The target was an ABC transporter substrate-binding protein.

Target sequence: MFMRRSFTVALTAALGLGVTACGSENGRTDDGRVQTLASFYPMQYALERIGGPDVTVKNLTKAGQEPHDVELTPRQVASVADARLIVYAKGFQASVDDAVASSAKAGRALDVSPQADLDLTAEEEGHHDESEHEHASHAGGSDPHFWLDPVRYKAVVQAIGDRLAKDDPEHADGYHTRTASLVKDLDALDAEYRGGLAHCTNRTIVTGHEAFAYLAARYGLTQRGASGVSPEAEPTPAQLSSISDYVKKNKVTTIYAETLVSPKVAQTIASQTGARVDVLDPIEGLTDASKGSDYLAVMRSNLATLKKGQGCS

Starting minibinder sequence: GLTPKERRDAELALRVLQKQYALLKRAFEDTVNAPDAGSPRNRSRARRLFAQMEIVSGYIQELIAALA

Predicted structure:
Amino acid sequence: MFMRRSFTVALTAALGLGVTACGSENGRTDDGRVQTLASFYPMQYALERIGGPDVTVKNLTKAGQEPHDVELTPRQVASVADARLIVYAKGFQASVDDAVASSAKAGRALDVSPQADLDLTAEEEGHHDESEHEHASHAGGSDPHFWLDPVRYKAVVQAIGDRLAKDDPEHADGYHTRTASLVKDLDALDAEYRGGLAHCTNRTIVTGHEAFAYLAARYGLTQRGASGVSPEAEPTPAQLSSISDYVKKNKVTTIYAETLVSPKVAQTIASQTGARVDVLDPIEGLTDASKGSDYLAVMRSNLATLKKGQGCS
Amino acid sequence: GLTPKERRDAELALRVLQKQYALLKRAFEDTVNAPDAGSPRNRSRARRLFAQMEIVSGYIQELIAALA
């Protein structure tokens, strides 16, 4: 297995630590750019949009990796100690929370969870339940999916912009200008969602991954979980029966998976329940399968999908 | 053969990952000892936690070897 090569290869692969060590003591590159870490994609997108040419951004969560389950490599743990600024949402990724608490230099971490206004309780989703890692203690934590509400995400974007301007005052005007631009884009996105979801024949969204509570609350929808709608596994006969009953009771035409399911899974659900499967992307990471090149594009694709699935005019 | 920075980084990573392993292990034990441990939900969660423990254990072993 290439992952289990010799410790000599692992030490040689840690040459990435040597590359990141260039300028690591003050958290700047040799050409003066602020070295930042994003815990996962929504933080990365904000840092890239706001920081522009004045920052570098590394993401602790690889594309396609489940953010709730991420375990940091030794290089990533070391990078937390070296970053000028790490932006994260406390309570979302237990491994990131622990690395920040143990490793980040004083004043170099920004927890955006206060600006995210996390006032909803996480729903149970079996093995996607955040309970064990979110608090290092127990279940029942807040739903962390704030970035799917453009209004909550806007507050987080503003906090990131203000922090960069404070930490790097030489480039503050650029940070403020790019922050204002992203805020304007999020205001437009919010208006598109409010208008696009104003008149729907069905206001219940049925999701395999219950990431959409804040989006639903913002725009007058209700999220319901559907066990067995997973990109990785076929639903059991019991799950299909439960889905079929739910589809009939709530007059559901569309069930939303977090990413593309196999044609076989989609055909099974359609033939056994009458509902089609479409994709509602929680934007936890950007991959080649994403329907858009960035957060805004994927959110607009999600809106188009919701309008179709919920019969909105 | 580590540089002073490489040794410092490895020692820090070892401490952080050992803490994370302990937390994963506690969560795994709580899951397998729960009254409903046999439920499909908790069996799946136990498998996931065990897989995460194996990943973190692998990193710990690499770091121990590198620091020896």
């Amino acid at each position: 297995m290439f992952m289990r090569r010799s410790f000599t290869v692992a030490l040689t692969a840690a040459l990435g630590l040597g590359v990141t060590a260039c300028g690591s003591e003050n958290g700047r590159t040799d050409d003066g750019r602020v070295q930042t870490l994003a815990s996962f994609y929504p933080m990365q997108y904000a840092l890239e949009r706001i920081g522009g040419p004045d920052v570098t951004v590394k993401n602790l969560t690889k594309a396609g990796q489940e953010p709730h389950d991420v375990e940091l490599t030794p290089r990533q743990v070391a990078s937390v100690a070296d970053a000028r600024l790490i932006v994260y949402a406390k309570g979302f990724q237990a491994s990131v929370d622990d690395a920040v608490a143990s490793s980040a230099k004083a004043g170099r971490a920004l927890d955006v969870s206060p600006q995210a206004d996390l006032d909803l309780t996480a729903e149970e989703e079996g093995h996607h339940d955040e309970s064990e890692h979110e608090h290092a203690s127990h279940a029942g934590g807040s739903d962390p999916h704030f970035w799917l509400d453009p209004v909550r995400y806007k507050a987080v974007v503003q906090a990131i912009g203000d922090r960069l301007a404070k930490d790097d005052p030489e480039h503050a005007d650029g940070y403020h200008t790019r922050t204002a631009s992203l805020v304007k884009d999020l205001d437009a996105l919010d208006a598109e969602y409010r208008g696009g979801l104003a008149h729907c024949t069905n206001r219940t969204i049925v999701t395999g991954h219950e990431a959409f509570a804040y989006l639903a609350a913002r725009y007058g929808l209700t999220q319901r979980g559907a066990s067995g709608v997973s990109p990785e596994a076929e639903p059991t006969p019991a799950q299909l029966s439960s889905i079929s009953d739910y589809v009939k009771k709530n007059k559901v035409t569309t069930i939303y998976a977090e990413t593309l399911v196999s044609p076989k899974v989609a055909q099974t659900i359609a033939s056994q329940t009458g509902a089609r499967v479409d994709v509602l992307d929680p934007i936890e990471g950007l991959t080649d399968a994403s329907k858009g090149s960035d957060y805004l594009a994927v959110m607009r694709s999600n809106l188009a999908t919701l309008k179709k699935g919920q019969g909105c005019s | 053969g580590l540089t002073p920075k490489e040794r410092r980084d490895a020692e820090l990573a070892l401490r952080v990952l050992q803490k994370q392993y302990a937390l994963l292990k506690r969560a795994f034990e709580d899951t397998v000892n729960a009254p409903d441990a046999g439920s499909p939900r908790n069996r799946s969660r136990a498998r996931r936690l065990f897989a995460q423990m194996e990943i973190v254990s692998g990193y710990i072993q690499e770091l121990i070897a590198a620091l020896a």

All structures and effects of sequence changes were inferred from computer predictions, not measured.

## Candidate 1: A13->Y

The binder's A13, on helix 1, rested against target P74 and V77. Predicted binding after A13->Y was far worse than that of the starting design, which remained the current lead. The variant could not be placed reliably on the target. Most likely, a tyrosine ring was too large for the space that alanine's methyl group had filled.

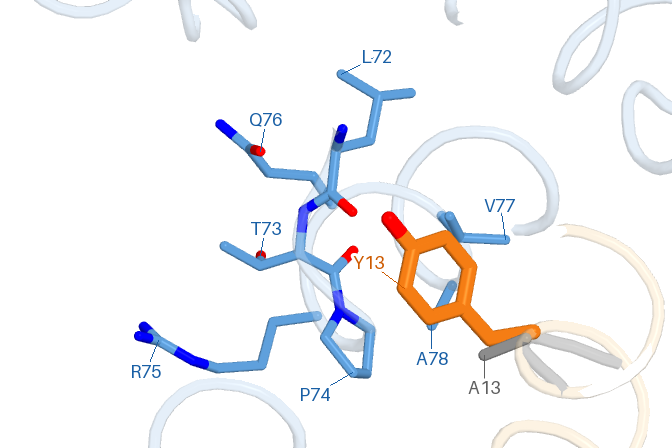
A13->Y overlaid on the earlier pose, with the old side chain gray, the new one orange, and target residues including P74, V77 and A78 blue. Dashes in these pictures mark polar contacts in a single prediction; the discussion ignores those that don't recur across predictions.

## Candidate 2: D9->S

On binder helix 1, D9 touched target A78 and lay near the similarly charged target D82. The predicted effect of D9->S on binding was unfavorable, and the change was dropped. No dependable pose emerged. Removing a charge repulsion might seem helpful, but serine may have given up packing or weakened the helix.

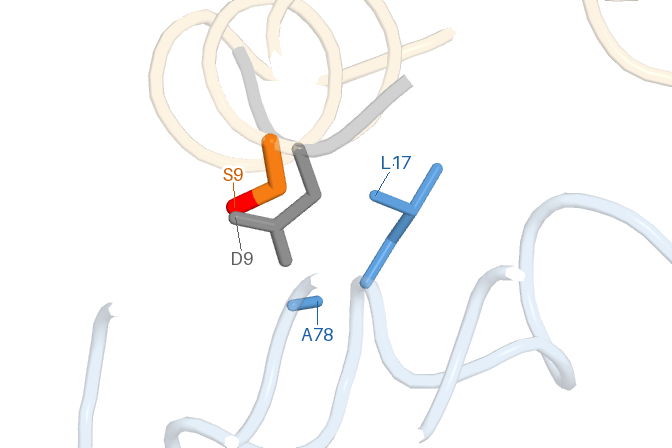
D9->S with target L17 and A78.

## Candidate 3: L17->V and S44->P

Binder L17, on helix 1, leaned on target P74, while S44 on helix 2 had no lasting target contact. With L17->V and S44->P, binding was expected to fall sharply relative to the current lead, so neither was kept. The new contacts were uncertain. Valine's shorter reach, proline's tendency to break helices, or both could have been responsible.

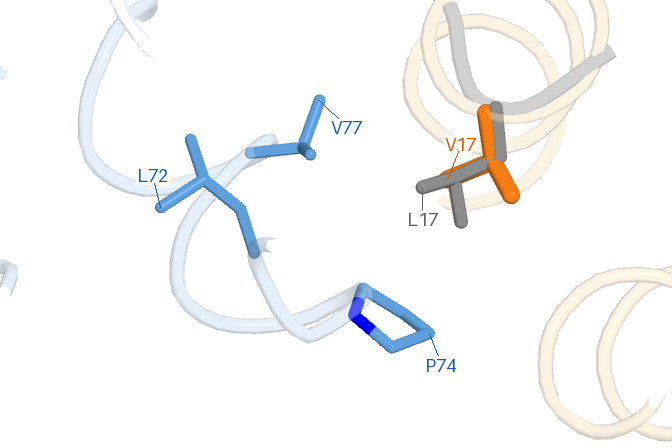
L17->V overlaid on the earlier pose, with target L72, P74 and V77.

## Candidate 4: L23->K

L23, on binder helix 1, only grazed target D98. Predicted binding after L23->K was better than that of the current lead, and this candidate took its place.

K23 lay against target D98 and formed a salt bridge with it. The binder also shifted, and its R41 lost a salt bridge to target E124. A positive side chain probably suited this acidic neighbor better than a hydrophobic one, enough to outweigh that loss.

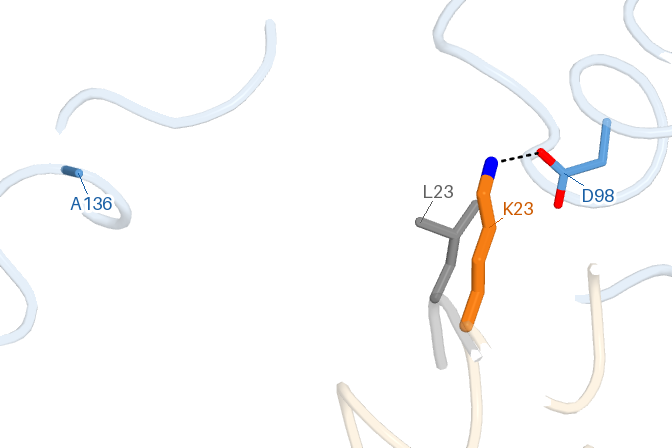
L23->K with target D98 and A136.

## Candidate 5: R26->Q and S57->A

Neither R26 on binder helix 1 nor S57 on helix 2 touched the target consistently. The computed effect of R26->Q with S57->A on binding was favorable, and both joined K23 in the current lead.

The pose moved, but neither new residue made a steady contact, so the contacts did not explain the gain. Alanine may have stabilized its helix, although neither change was tested alone.

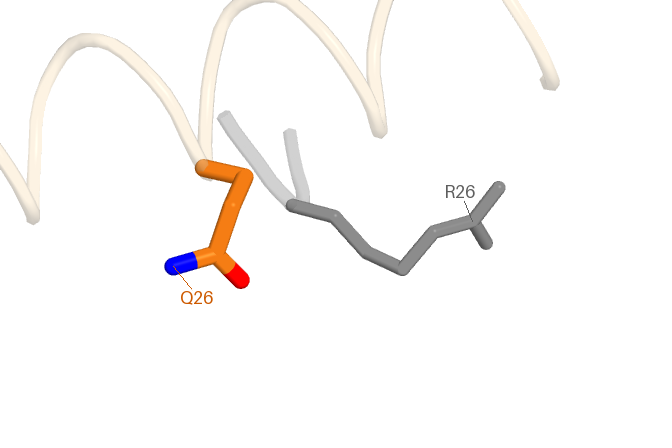
R26->Q, with no target residue near enough to be drawn.

## Candidate 6: E62->W

E62, on binder helix 2, had no stable partner on the target. With E62->W, binding was expected to drop far below that of the current lead, and the change was discarded. The variant had no reliable pose, leaving the cause unclear. A bulky aromatic group in place of a charge may have disturbed docking beside binder Y59 and L63.

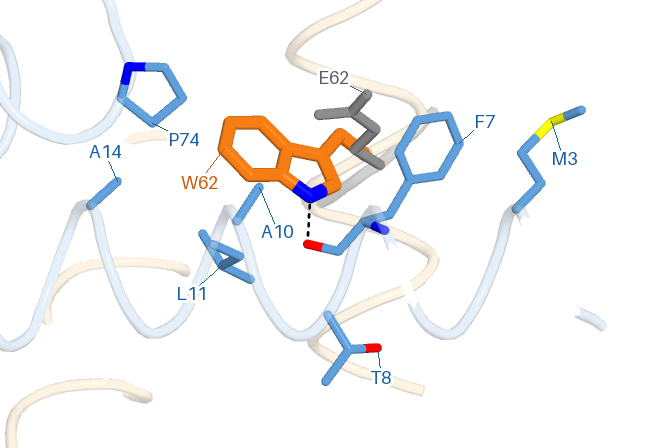
E62->W with target residues including F7, L11 and P74.

## Candidate 7: D9->E and L63->M

Binder D9 sat against target A78 and near target D82, while L63 on helix 2 touched target P74. Predicted binding after D9->E and L63->M was far worse than that of the current lead, which stayed in place.

The binder shifted, yet both new residues kept the same partners, so the contacts offered no clear explanation. Glutamate preserved the charge repulsion, and flexible methionine may have fitted less snugly than leucine.

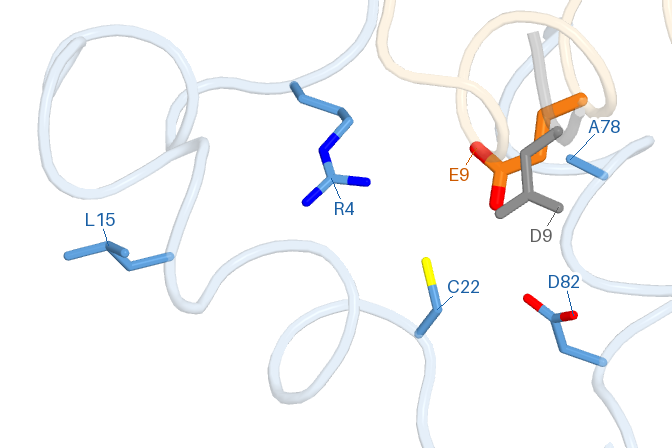
D9->E with target residues including A78 and D82.

## Candidate 8: D36->N and Y59->K

D36, in the binder's loop, made no persistent target contact, whereas Y59 on helix 2 lay across target T73 and P74. The predicted effect of D36->N with Y59->K on binding was strongly unfavorable, and both were set aside. No trustworthy pose was found. Losing the ring's packing against proline was a plausible cause, but the loop change could have contributed.

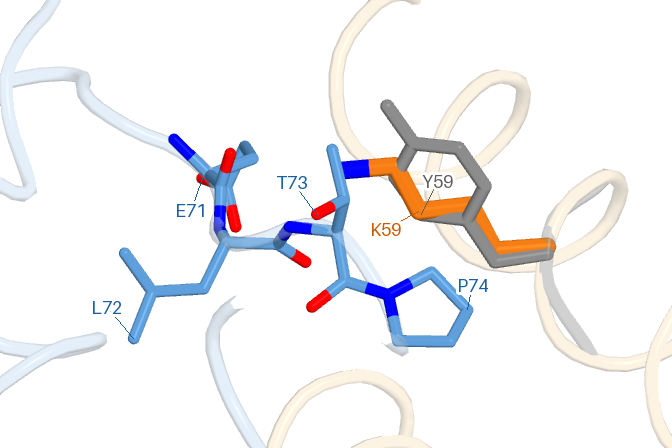
Y59->K overlaid on the earlier pose, with target E71, L72, T73 and P74.

## Candidate 9: L63->N

Binder L63, which rested on target P74, was now changed alone. With L63->N, binding was expected to decrease greatly relative to the current lead, so leucine stayed.

N63 still reached target P74 in a shifted pose. A polar amide was probably a poor partner for the nonpolar proline ring: keeping a contact need not preserve its value.

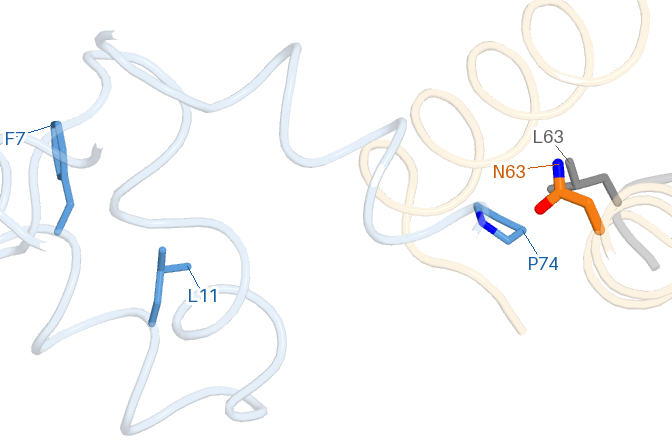
L63->N with target F7, L11 and P74.

## Candidate 10: L24->V and A66->G

L24 on binder helix 1 brushed target E71, and A66 on helix 2 just reached target L11. Predicted binding after L24->V and A66->G was worse than that of the current lead, and neither was retained.

V24 had no steady contact, and G66 lightly touched target A13. As the pose shifted, binder R48 lost its salt bridge to target D69, and binder Q52 lost its hydrogen bond to that residue's backbone. Both replacements favor helices less than the originals, which may have unsettled these distant contacts.

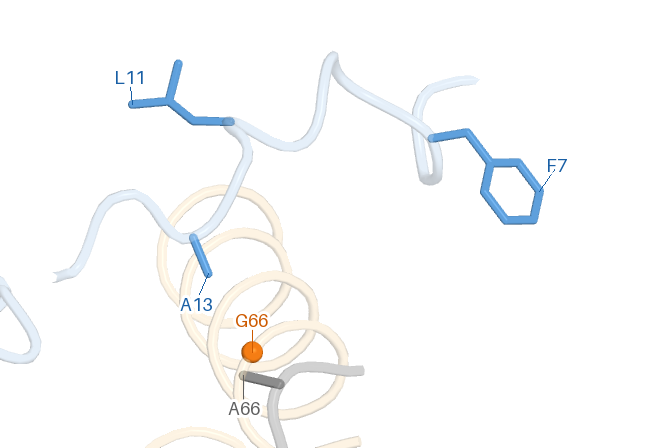
A66->G with target F7, L11 and A13.

## Candidate 11: A13->P and L63->V

Binder A13 nestled against target P74 and V77, and binder L63 met P74 from the other helix. The computed effect of A13->P with L63->V on binding was strongly unfavorable, leaving the current lead unchanged.

Both positions kept their partners, but the binder moved. Its K5 lost a salt bridge to target D82, and its D9 left target A78 and D82. Proline may have distorted helix 1, though the shorter valine could also have cost packing.

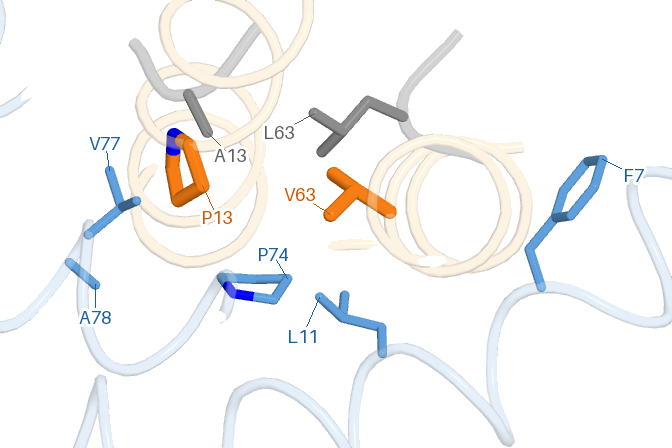
A13->P and L63->V with target residues including P74, V77 and A78.

## Candidate 12: Q20->R and Q52->R

Q20 on binder helix 1 touched target S95. Q52 on helix 2 lay against target E71 and hydrogen-bonded to it and to the backbone of target D69. With Q20->R and Q52->R, binding was expected to increase greatly, and this candidate became the current lead.

In the adjusted pose, R20 formed salt bridges with target E71, D98 and E132 and lay along A94, S95 and D98. R52 rested against target D69 and E71 and formed salt bridges with them and with E132. Long, positive side chains probably suited this acidic patch better than neutral amides, although the gain could not be assigned to either change alone.

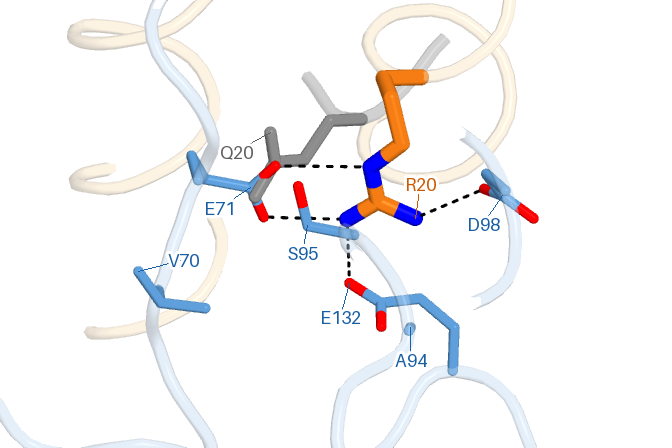
Q20->R with target residues including E71, S95, D98 and E132.

## Candidate 13: L12->S and V16->W

On binder helix 1, L12 contacted target S103 and V16 contacted target V77. Predicted binding after L12->S and V16->W was worse than that of the current lead, so both were dropped.

W16 spread across target V77, D98 and A99 and hydrogen-bonded to S102, but S12 made no lasting contact. The pose shifted, costing binder L17 its packing against target V77 and binder R20 its packing against target D98. These losses may have outweighed what tryptophan added.

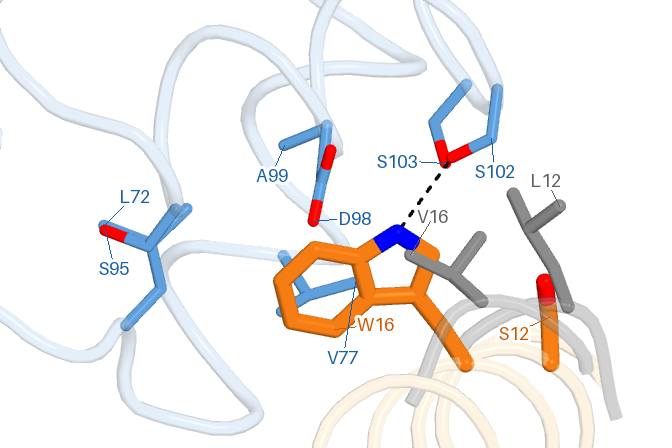
V16->W and L12->S with target residues including V77, D98, S102 and S103.

## Candidate 14: A13->I and R20->H

Binder A13 touched target P74 and V77, while binder R20 formed salt bridges with target E71, D98 and E132. The predicted effect of A13->I with R20->H on binding was unfavorable, and the current lead stood.

I13 additionally reached target A78. H20 kept arginine's packing partners but traded the salt bridges for hydrogen bonds to target E71 and D98. The shifted binder gained packing through V16, R41 and I55, while its K5 and D9 lost their contacts. Crowding at position 13 or histidine's largely neutral ring could explain the decline.

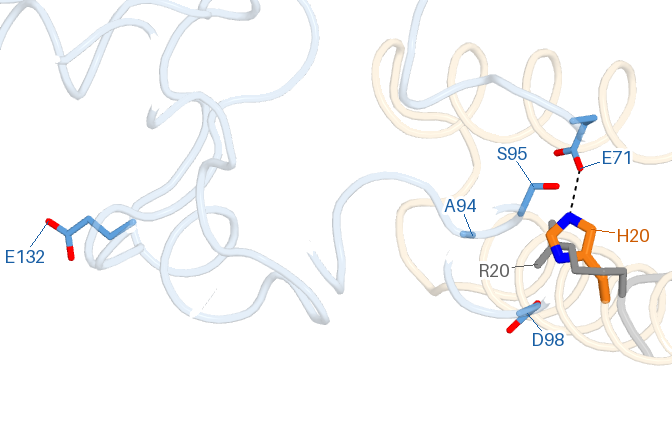
R20->H with target E71, A94, S95, D98 and E132.

## What the predictions favored

Candidate 12 was the best design overall, with predicted binding far better than at the start. It carried Q20->R, L23->K, R26->Q, Q52->R and S57->A.

Final sequence: GLTPKERRDAELALRVLQKRYAKLKQAFEDTVNAPDAGSPRNRSRARRLFARMEIVAGYIQELIAALA

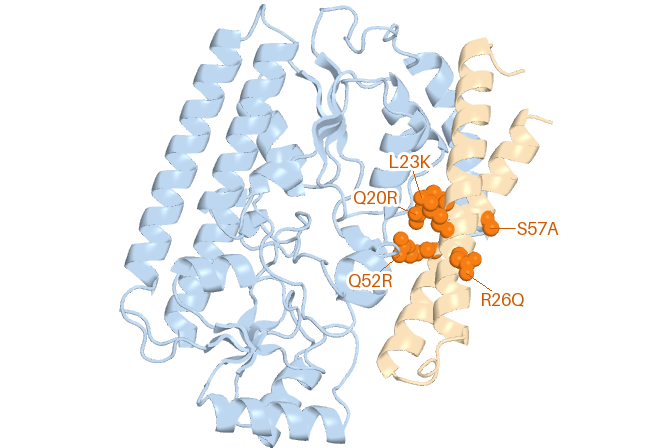
The final complex, with the target pale blue, the binder pale orange, and side chains that differ from the start as orange spheres.

The predictions favored long, positive side chains facing target D69, E71, D98 and E132: arginines at binder positions 20 and 52, tested together, and lysine at 23. Binder K5 and R41 added salt bridges to target D82 and D129, respectively.

Around target P74 and V77, they favored close, largely nonpolar packing from the binder's small A13, aliphatic V16, L17 and L63, and aromatic Y59. Among these, only positions 13 and 63 were changed alone. Nearby, designs that kept binder D9 and L12 fared better, despite D9's acidic neighbor.

The predictions argued against a large ring at binder position 13, a polar amide at 63 and tryptophan at 62. Less certainly, because the changes came in pairs, they also disfavored proline or glycine within the helices, and added bulk that displaced existing contacts.